User: The target is Protein YffB: MIRIYGIRNCDSMKKAFAWLDAHDVTYEFHDYKKHGIEPATLTRWLTRAARSELINTRGTTWRKLNDTDKTIDNDADAVALMAAHPSLIKRPVIDTEEGVLLVGFDAARYATALRGGQGE

The starting nanobody, numbered sequentially along its chain, is: EVQLVESGGGVVQPGGSLRLSCAASGFTISDYLMYWYRQAAGIERELIATITPSGRLYYVDSVKGRFTISRDNSENTMYLQMNSLRAEDTGLYYCARLVPGPEPTLYWGQGTLVTVSS

Predicted complex (target, then binder):
Amino acid sequence: MIRIYGIRNCDSMKKAFAWLDAHDVTYEFHDYKKHGIEPATLTRWLTRAARSELINTRGTTWRKLNDTDKTIDNDADAVALMAAHPSLIKRPVIDTEEGVLLVGFDAARYATALRGGQGE
Amino acid sequence: EVQLVESGGGVVQPGGSLRLSCAASGFTISDYLMYWYRQAAGIERELIATITPSGRLYYVDSVKGRFTISRDNSENTMYLQMNSLRAEDTGLYYCARLVPGPEPTLYWGQGTLVTVSS
Repeated sequence: MIRIYGIRNCDSMKKAFAWLDAHDVTYEFHDYKKHGIEPATLTRWLTRAARSELINTRGTTWRKLNDTDKTIDNDADAVALMAAHPSLIKRPVIDTEEGVLLVGFDAARYATALRGGQGE
Repeated sequence: EVQLVESGGGVVQPGGSLRLSCAASGFTISDYLMYWYRQAAGIERELIATITPSGRLYYVDSVKGRFTISRDNSENTMYLQMNSLRAEDTGLYYCARLVPGPEPTLYWGQGTLVTVSS
């Protein structure tokens, strides 16, 4: 099973959906706005990606945080922050049952990691 | 052996206050990510507040400024002070602990009911 996480109506999400559809990749969409994000899911992602790869520090949500919240020096604080404010999580995120984690849309990385679907 | 027991729920008028407690046993509460969630009828459980082992506090926007999470390590208990309650705050309130390991999950209490009505 391939899951794609993010927020609708974002250019990178649209590109990811179009790529997946064009390559006949079956996926399930998890909308951060509708469902939030489970702390356990974020904890799993941090075994495969750095905090800096997952947290979006360029947006309005980040700029509105106080200085204490912006100081992320361990994974537990990062999980708590992202779960409380899912808009801080970069998008799209692809998470597969085979353990592939892709953050952000990049067609070359998608082709390399997801080519041939989930079998060989 | 691990237990989370919520208490302090009840019926309260809009604008009122309640203090919820989450008594923990079988583990040291300050060692774990601890959460308050709530669930209105027909809706998924939603995260509302978090306290981390380092003592950091995070709140979702809908409760920020009205709710305060805290913990008393000597009583091994987490609290949620809820002020300025609104009808949309009605629901079951759960505390939860993040369970570390190869497949992280949340361990849940049984919940305590909060009803905000005139």

Expert: All structures and binding effects here are computational predictions, with no experimental measurements behind them.

User: The binder's T105, in CDR3, only grazes target A40. Is my colleague right that T105Y binds more poorly than the start?

Expert: No, it is predicted to bind more strongly, and it becomes the template for further edits. Y105 also just grazes A40, so the contacts don't explain the gain.

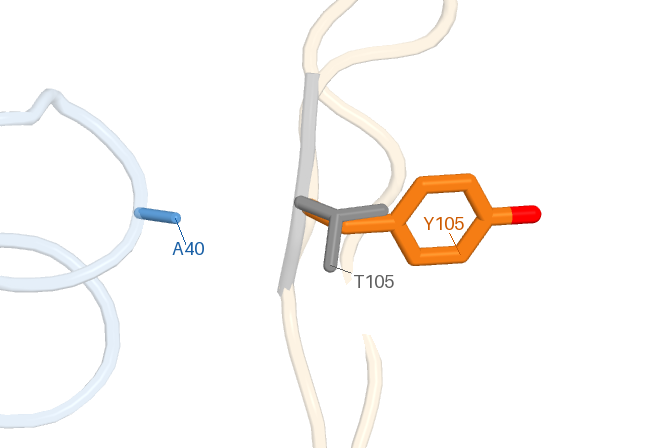
T105Y is shown with the old side chain gray, the new one orange and target A40 blue. In every panel, a dashed line is a polar contact in that particular model; only those that persist from model to model count as bonds in the text.

User: In CDR2, R56 hydrogen-bonds to the backbone of target T68 and T71 and rests against T68 and D77. Tell me plainly whether R56S helps or harms.

Expert: It harms predicted binding badly. No reliable pose emerges, so new contacts can't be read, but serine is probably too short to reach that target backbone.

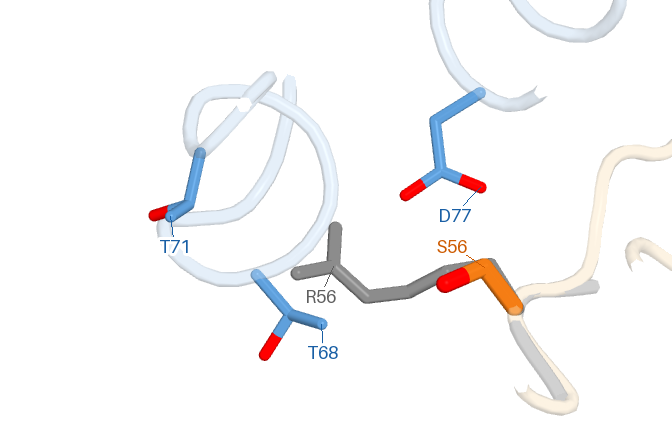
R56S is laid onto the template's pose beside target T68, T71 and D77.

User: The binder's Y58 lies against target D69, A80 and L81, and its P104 against target A40, T43 and R44. What happens with Y58S+P104N?

Expert: Predicted binding deteriorates sharply, and the complex has no dependable pose. Small polar side chains may undermine both packing sites, though neither edit can be blamed individually.

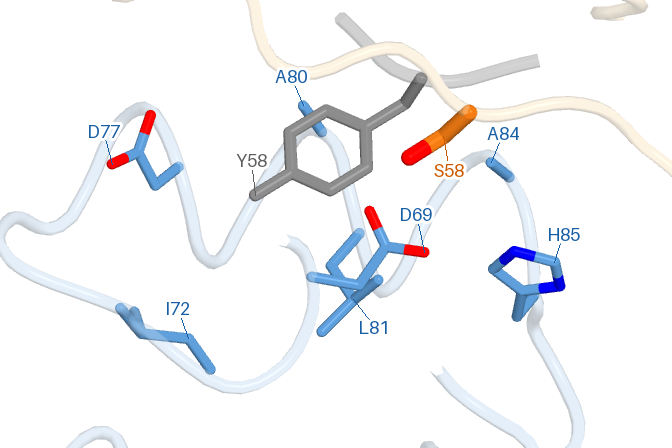
Y58S is shown with target D69, I72, D77, A80, L81, A84 and H85.

User: S54 in CDR2 hydrogen-bonds to target D77. Would the binder hold on more firmly with S54R?

Expert: No, it is expected to hold about as firmly, so the template keeps S54. The arginine forms a salt bridge with target D73 instead, apparently an even trade of polar contacts.

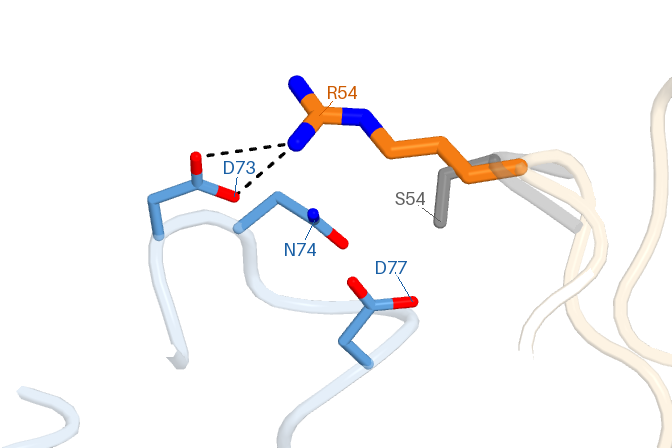
S54R is shown with target D73, N74 and D77.

User: R56L+L57K replaces the arginine bonded to the target backbone and a neighbor that brushes target D69. My colleague expects weaker binding. Do you agree?

Expert: Yes, it is predicted to be weaker. L56 touches only target D77, and K57 has no stable partner. Binder Y58 gains contact with target A84, but that probably cannot replace the lost hydrogen bonds. Either edit could contribute.

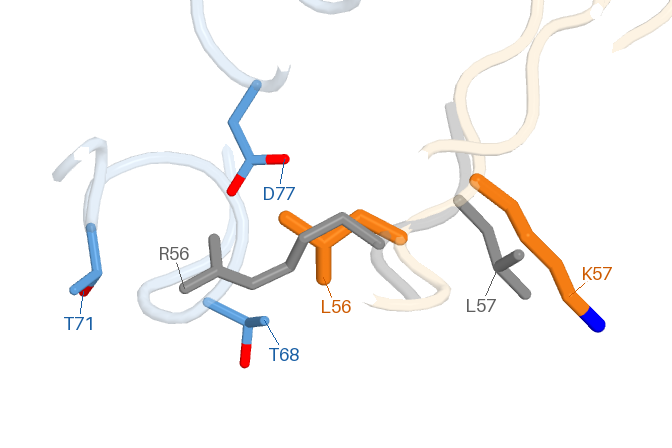
R56L+L57K is shown with target T68, T71 and D77.

User: Does R56Y, replacing that same arginine beside target T68, T71 and D77, help or harm?

Expert: It harms modelled binding. The ring lies against target T68, I72 and D77 but makes neither backbone hydrogen bond, which suggests that filling the space is not enough.

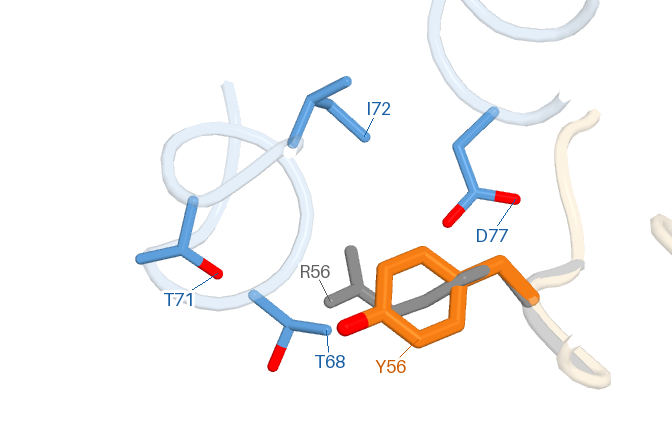
R56Y is shown with target T68, T71, I72 and D77.

User: L33 in CDR1 sits against target A76 and V79. What happens when the binder carries L33T?

Expert: Predicted binding improves greatly, and L33T joins T105Y in the template. T33 hardly reaches A76, while binder R56 gains a salt bridge with target D73. The smaller side chain may let the neighboring loop settle better against the target.

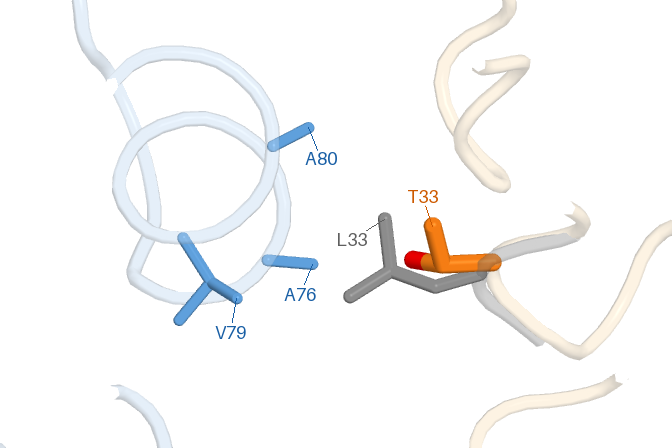
L33T is shown with target A76, V79 and A80.

User: Binder T33 now skims target A76, and L98 in CDR3 contacts target P39 and A40. Would T33Y+L98I give a firmer hold?

Expert: No, the computed hold is far weaker. Y33 hydrogen-bonds to target N74 and D77 and presses on A76, D77 and A80, while I98 keeps only P39. Binder Y37 gains a hydrogen bond to target E38, but binder T52 and S54 lose theirs to D77, and T50 leaves A80. The bulky ring may displace CDR2, although its effect can't be separated from that of L98I.

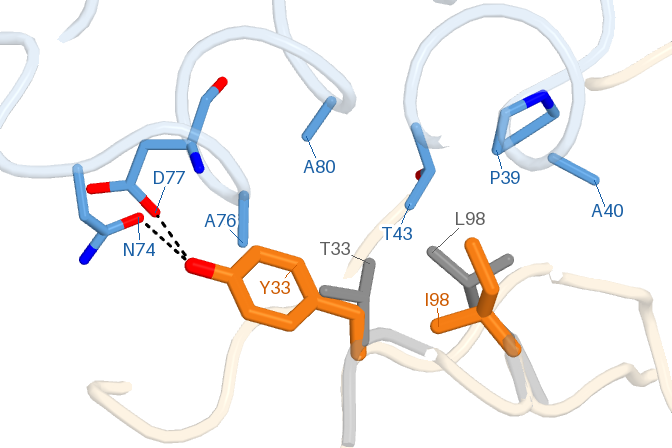
T33Y+L98I is shown with target P39, A40, T43, N74, A76, D77 and A80.

User: Y58 in CDR2 covers target D69, A80 and L81. Is it true, as my colleague thinks, that Y58V binds more poorly?

Expert: No, predicted binding is comparable, and the template stays. Valine keeps A80 and L81, which may be the contacts that matter here. Binder L47 picks up target A84, while binder R56 trades its packing against target T68 and its D73 salt bridge for a hydrogen bond to the D69 backbone.

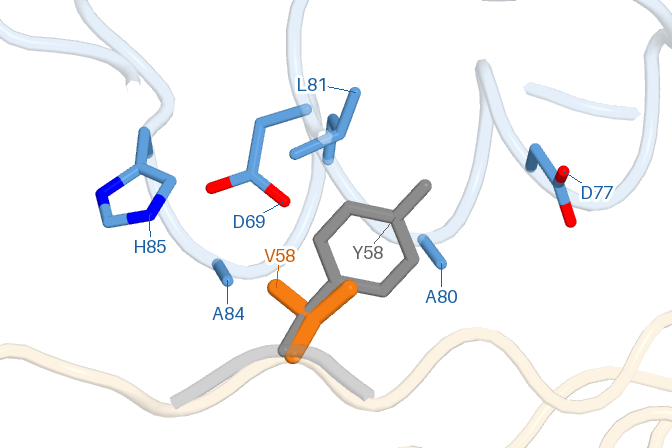
Y58V is shown with target D69, D77, A80, L81, A84 and H85.

User: And Y58W, at that same patch of target D69, A80 and L81: does it help or harm?

Expert: It harms, according to the prediction. Tryptophan keeps those contacts, hydrogen-bonds to D69 and also reaches target I72, D77 and A84. Binder R56 switches its salt bridge from target D73 to D69, so the larger ring may disturb its neighbors at a cost that outweighs the added contact.

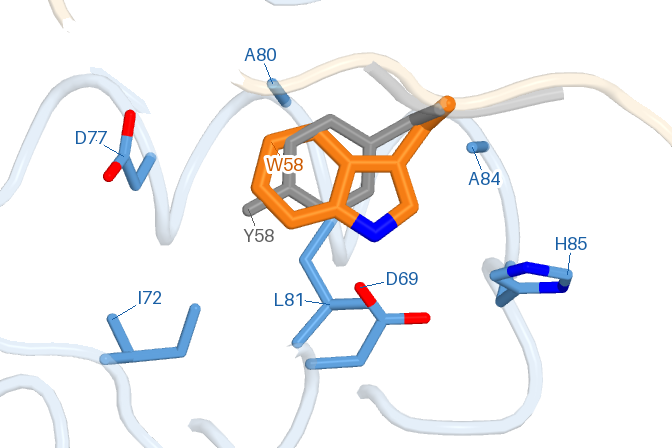
Y58W is shown with target D69, I72, D77, A80, L81, A84 and H85.

User: In this template, R56 bonds to the backbone of target T68 and T71, touches D77 and pairs with D73. What happens with R56L alone?

Expert: Binding is expected to deteriorate severely. Leucine retains only the D77 contact, though binder Y58 gains target A84. With the edit isolated, the likely cause is the loss of charge and hydrogen-bond donors facing an acidic patch.

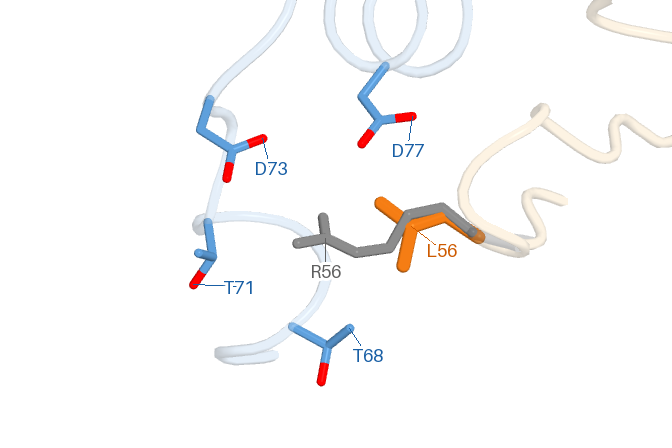
R56L is shown with target T68, T71, D73 and D77.

User: Would R56L+L98V hold more firmly than the template? It replaces that arginine along with the leucine on target P39 and A40.

Expert: No, far less firmly in the model. V98 touches target P39, A40 and T43, but L56 again keeps only D77. Binder Y58 gains target A84, and binder T50 loses target A80. The valine apparently cannot offset the missing polar contacts.

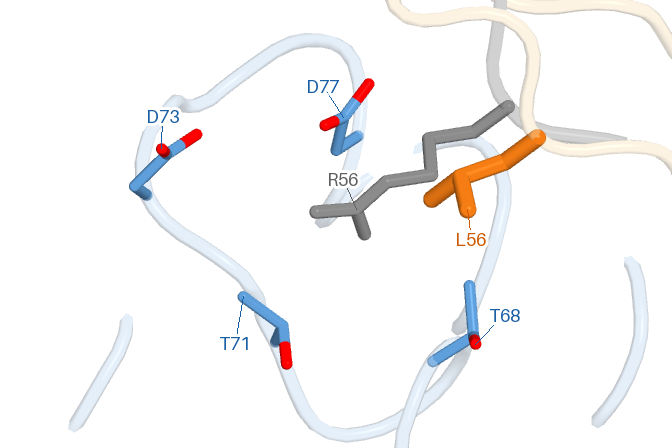
The R56L edit of this variant is shown with target T68, T71, D73 and D77.

User: R56K+P100L changes the arginine at target T68, T71, D73 and D77, plus a CDR3 proline with no lasting target contact. My colleague suspects poorer binding. What is your opinion?

Expert: It is predicted to bind more strongly, and both edits enter the template. K56 keeps the T71 backbone bond and forms salt bridges with D73 and D77, while L100 just brushes target T43. Binder K64 gains a salt bridge with target D69, though binder T52 and S54 lose their D77 hydrogen bonds. Better charge pairing is a plausible reason, but neither edit can take the credit alone.

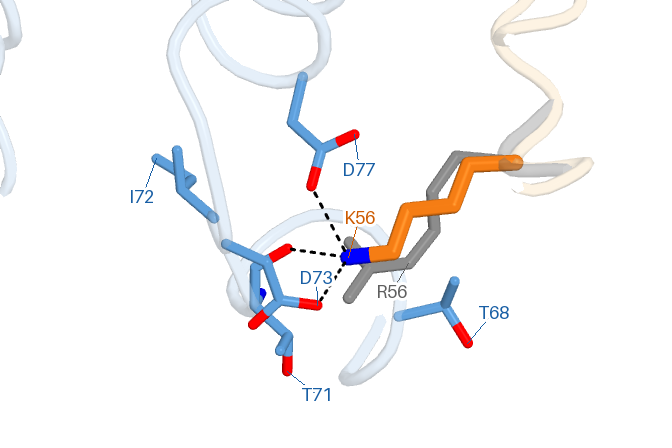
R56K is shown with target T68, T71, I72, D73 and D77.

User: T52 in CDR2 makes only slight contact with target A76, D77 and A80. Plainly, does T52F help or harm?

Expert: It does great harm to predicted binding and leaves no trustworthy pose. There is probably no room for a phenyl ring so close to the target helix.

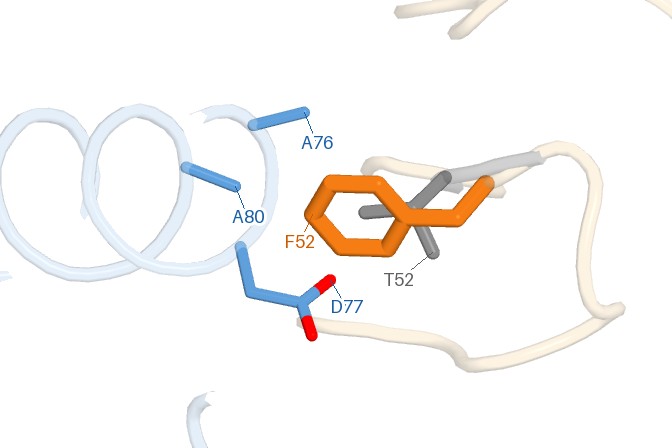
T52F is shown with target A76, D77 and A80.

User: L106 in CDR3 rests on target P39. How does binding respond to L106Y?

Expert: It is predicted to deteriorate. Y106 leaves P39 for target A40, hydrogen-bonding to its backbone and to E38. Binder Y37 also bonds to E38, but binder P104 loses target R44. The new polar contacts may not repay the lost packing.

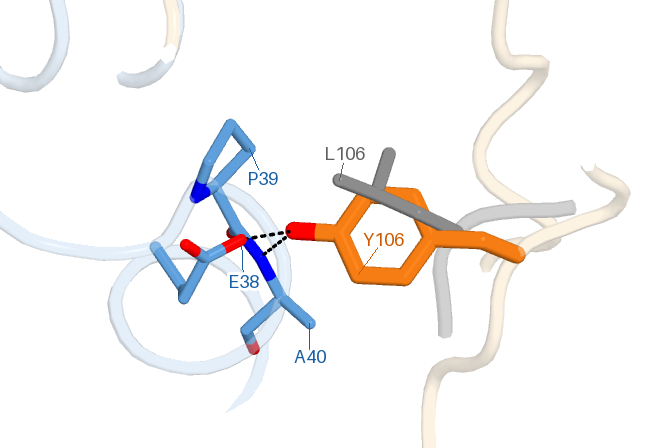
L106Y is shown with target E38, P39 and A40.

User: Binder Y58 still meets target D69, A80 and L81. Would Y58V tighten the hold now that the template has K56?

Expert: No, the expected hold is about the same, so Y58 stays. Valine again keeps A80 and L81. K56 loses both salt bridges but bonds to the target T68 backbone, and binder T52 and S54 regain their hydrogen bonds to target D77. These shifts seem to cancel.

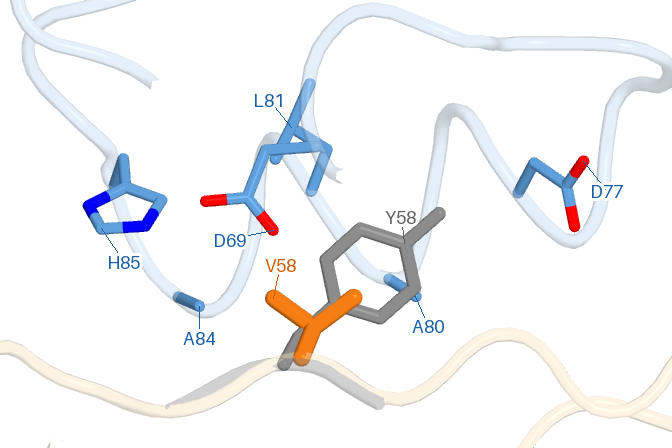
Y58V is shown with target D69, D77, A80, L81, A84 and H85.

User: T50 in CDR2 sits against target A80. Is my colleague right that T50I weakens binding?

Expert: No, computed binding is comparable, and the template keeps T50. Isoleucine meets the same alanine and nothing new, so either branched side chain seems adequate.

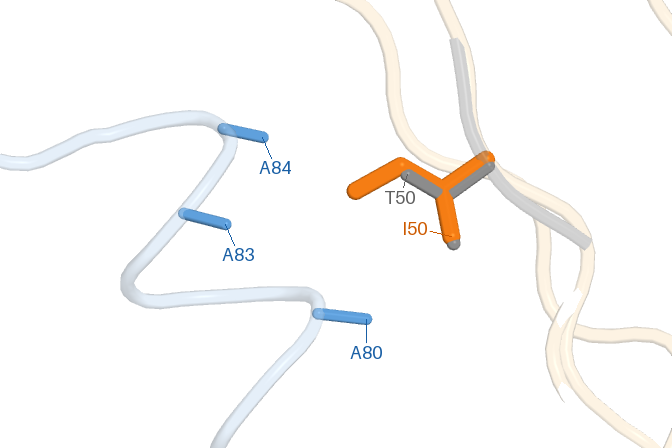
T50I is shown with target A80, A83 and A84.

User: Which variant ranks best overall?

Expert: L33T+R56K+P100L+T105Y, which is predicted to bind far better than the start and has a confidently modelled interface. Its sequence is: EVQLVESGGGVVQPGGSLRLSCAASGFTISDYTMYWYRQAAGIERELIATITPSGKLYYVDSVKGRFTISRDNSENTMYLQMNSLRAEDTGLYYCARLVLGPEPYLYWGQGTLVTVSS

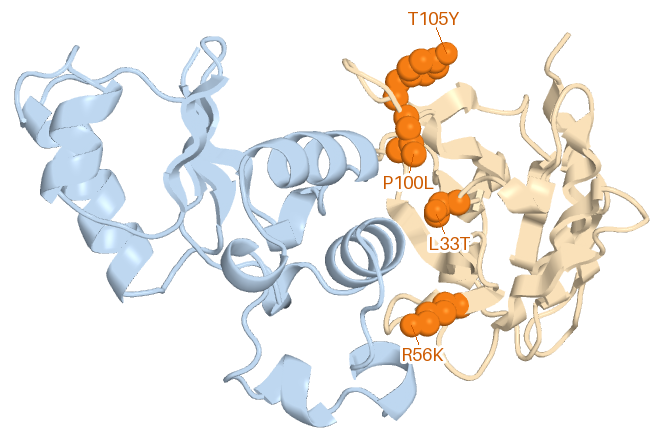
The whole complex shows the target pale blue, the binder pale orange and the side chains that differ from the start as orange spheres.

User: What does this target want from a binder?

Expert: The predictions favor a long, positively charged side chain at binder position 56, able to reach the target's T71 backbone and the acidic D73 and D77. Lysine and arginine serve, while serine, leucine and tyrosine fall short. In the best variant, framework K64 adds a charge pair with target D69.

They also favor small residues beside the target helix bearing A76 and A80. Threonine does much better than leucine at binder position 33, and much better than phenylalanine at 52. Position 58 suits tyrosine or valine over target A80 and L81, and position 50 takes threonine or isoleucine. Framework L47 and V60 extend this patch to target A83 and A84.

At the other patch, the best variant keeps binder Y35, L98 and L106 around target P39, binder P104 against target A40, T43 and R44, and binder E44 bonded to target H35. Tyrosine is favored at 105, for no reason the contacts reveal. Avoid tryptophan at 58, tyrosine at 106 and the pairs Y58S+P104N and T33Y+L98I. Extra contacts are a poor guide to predicted binding when existing ones are lost along the way.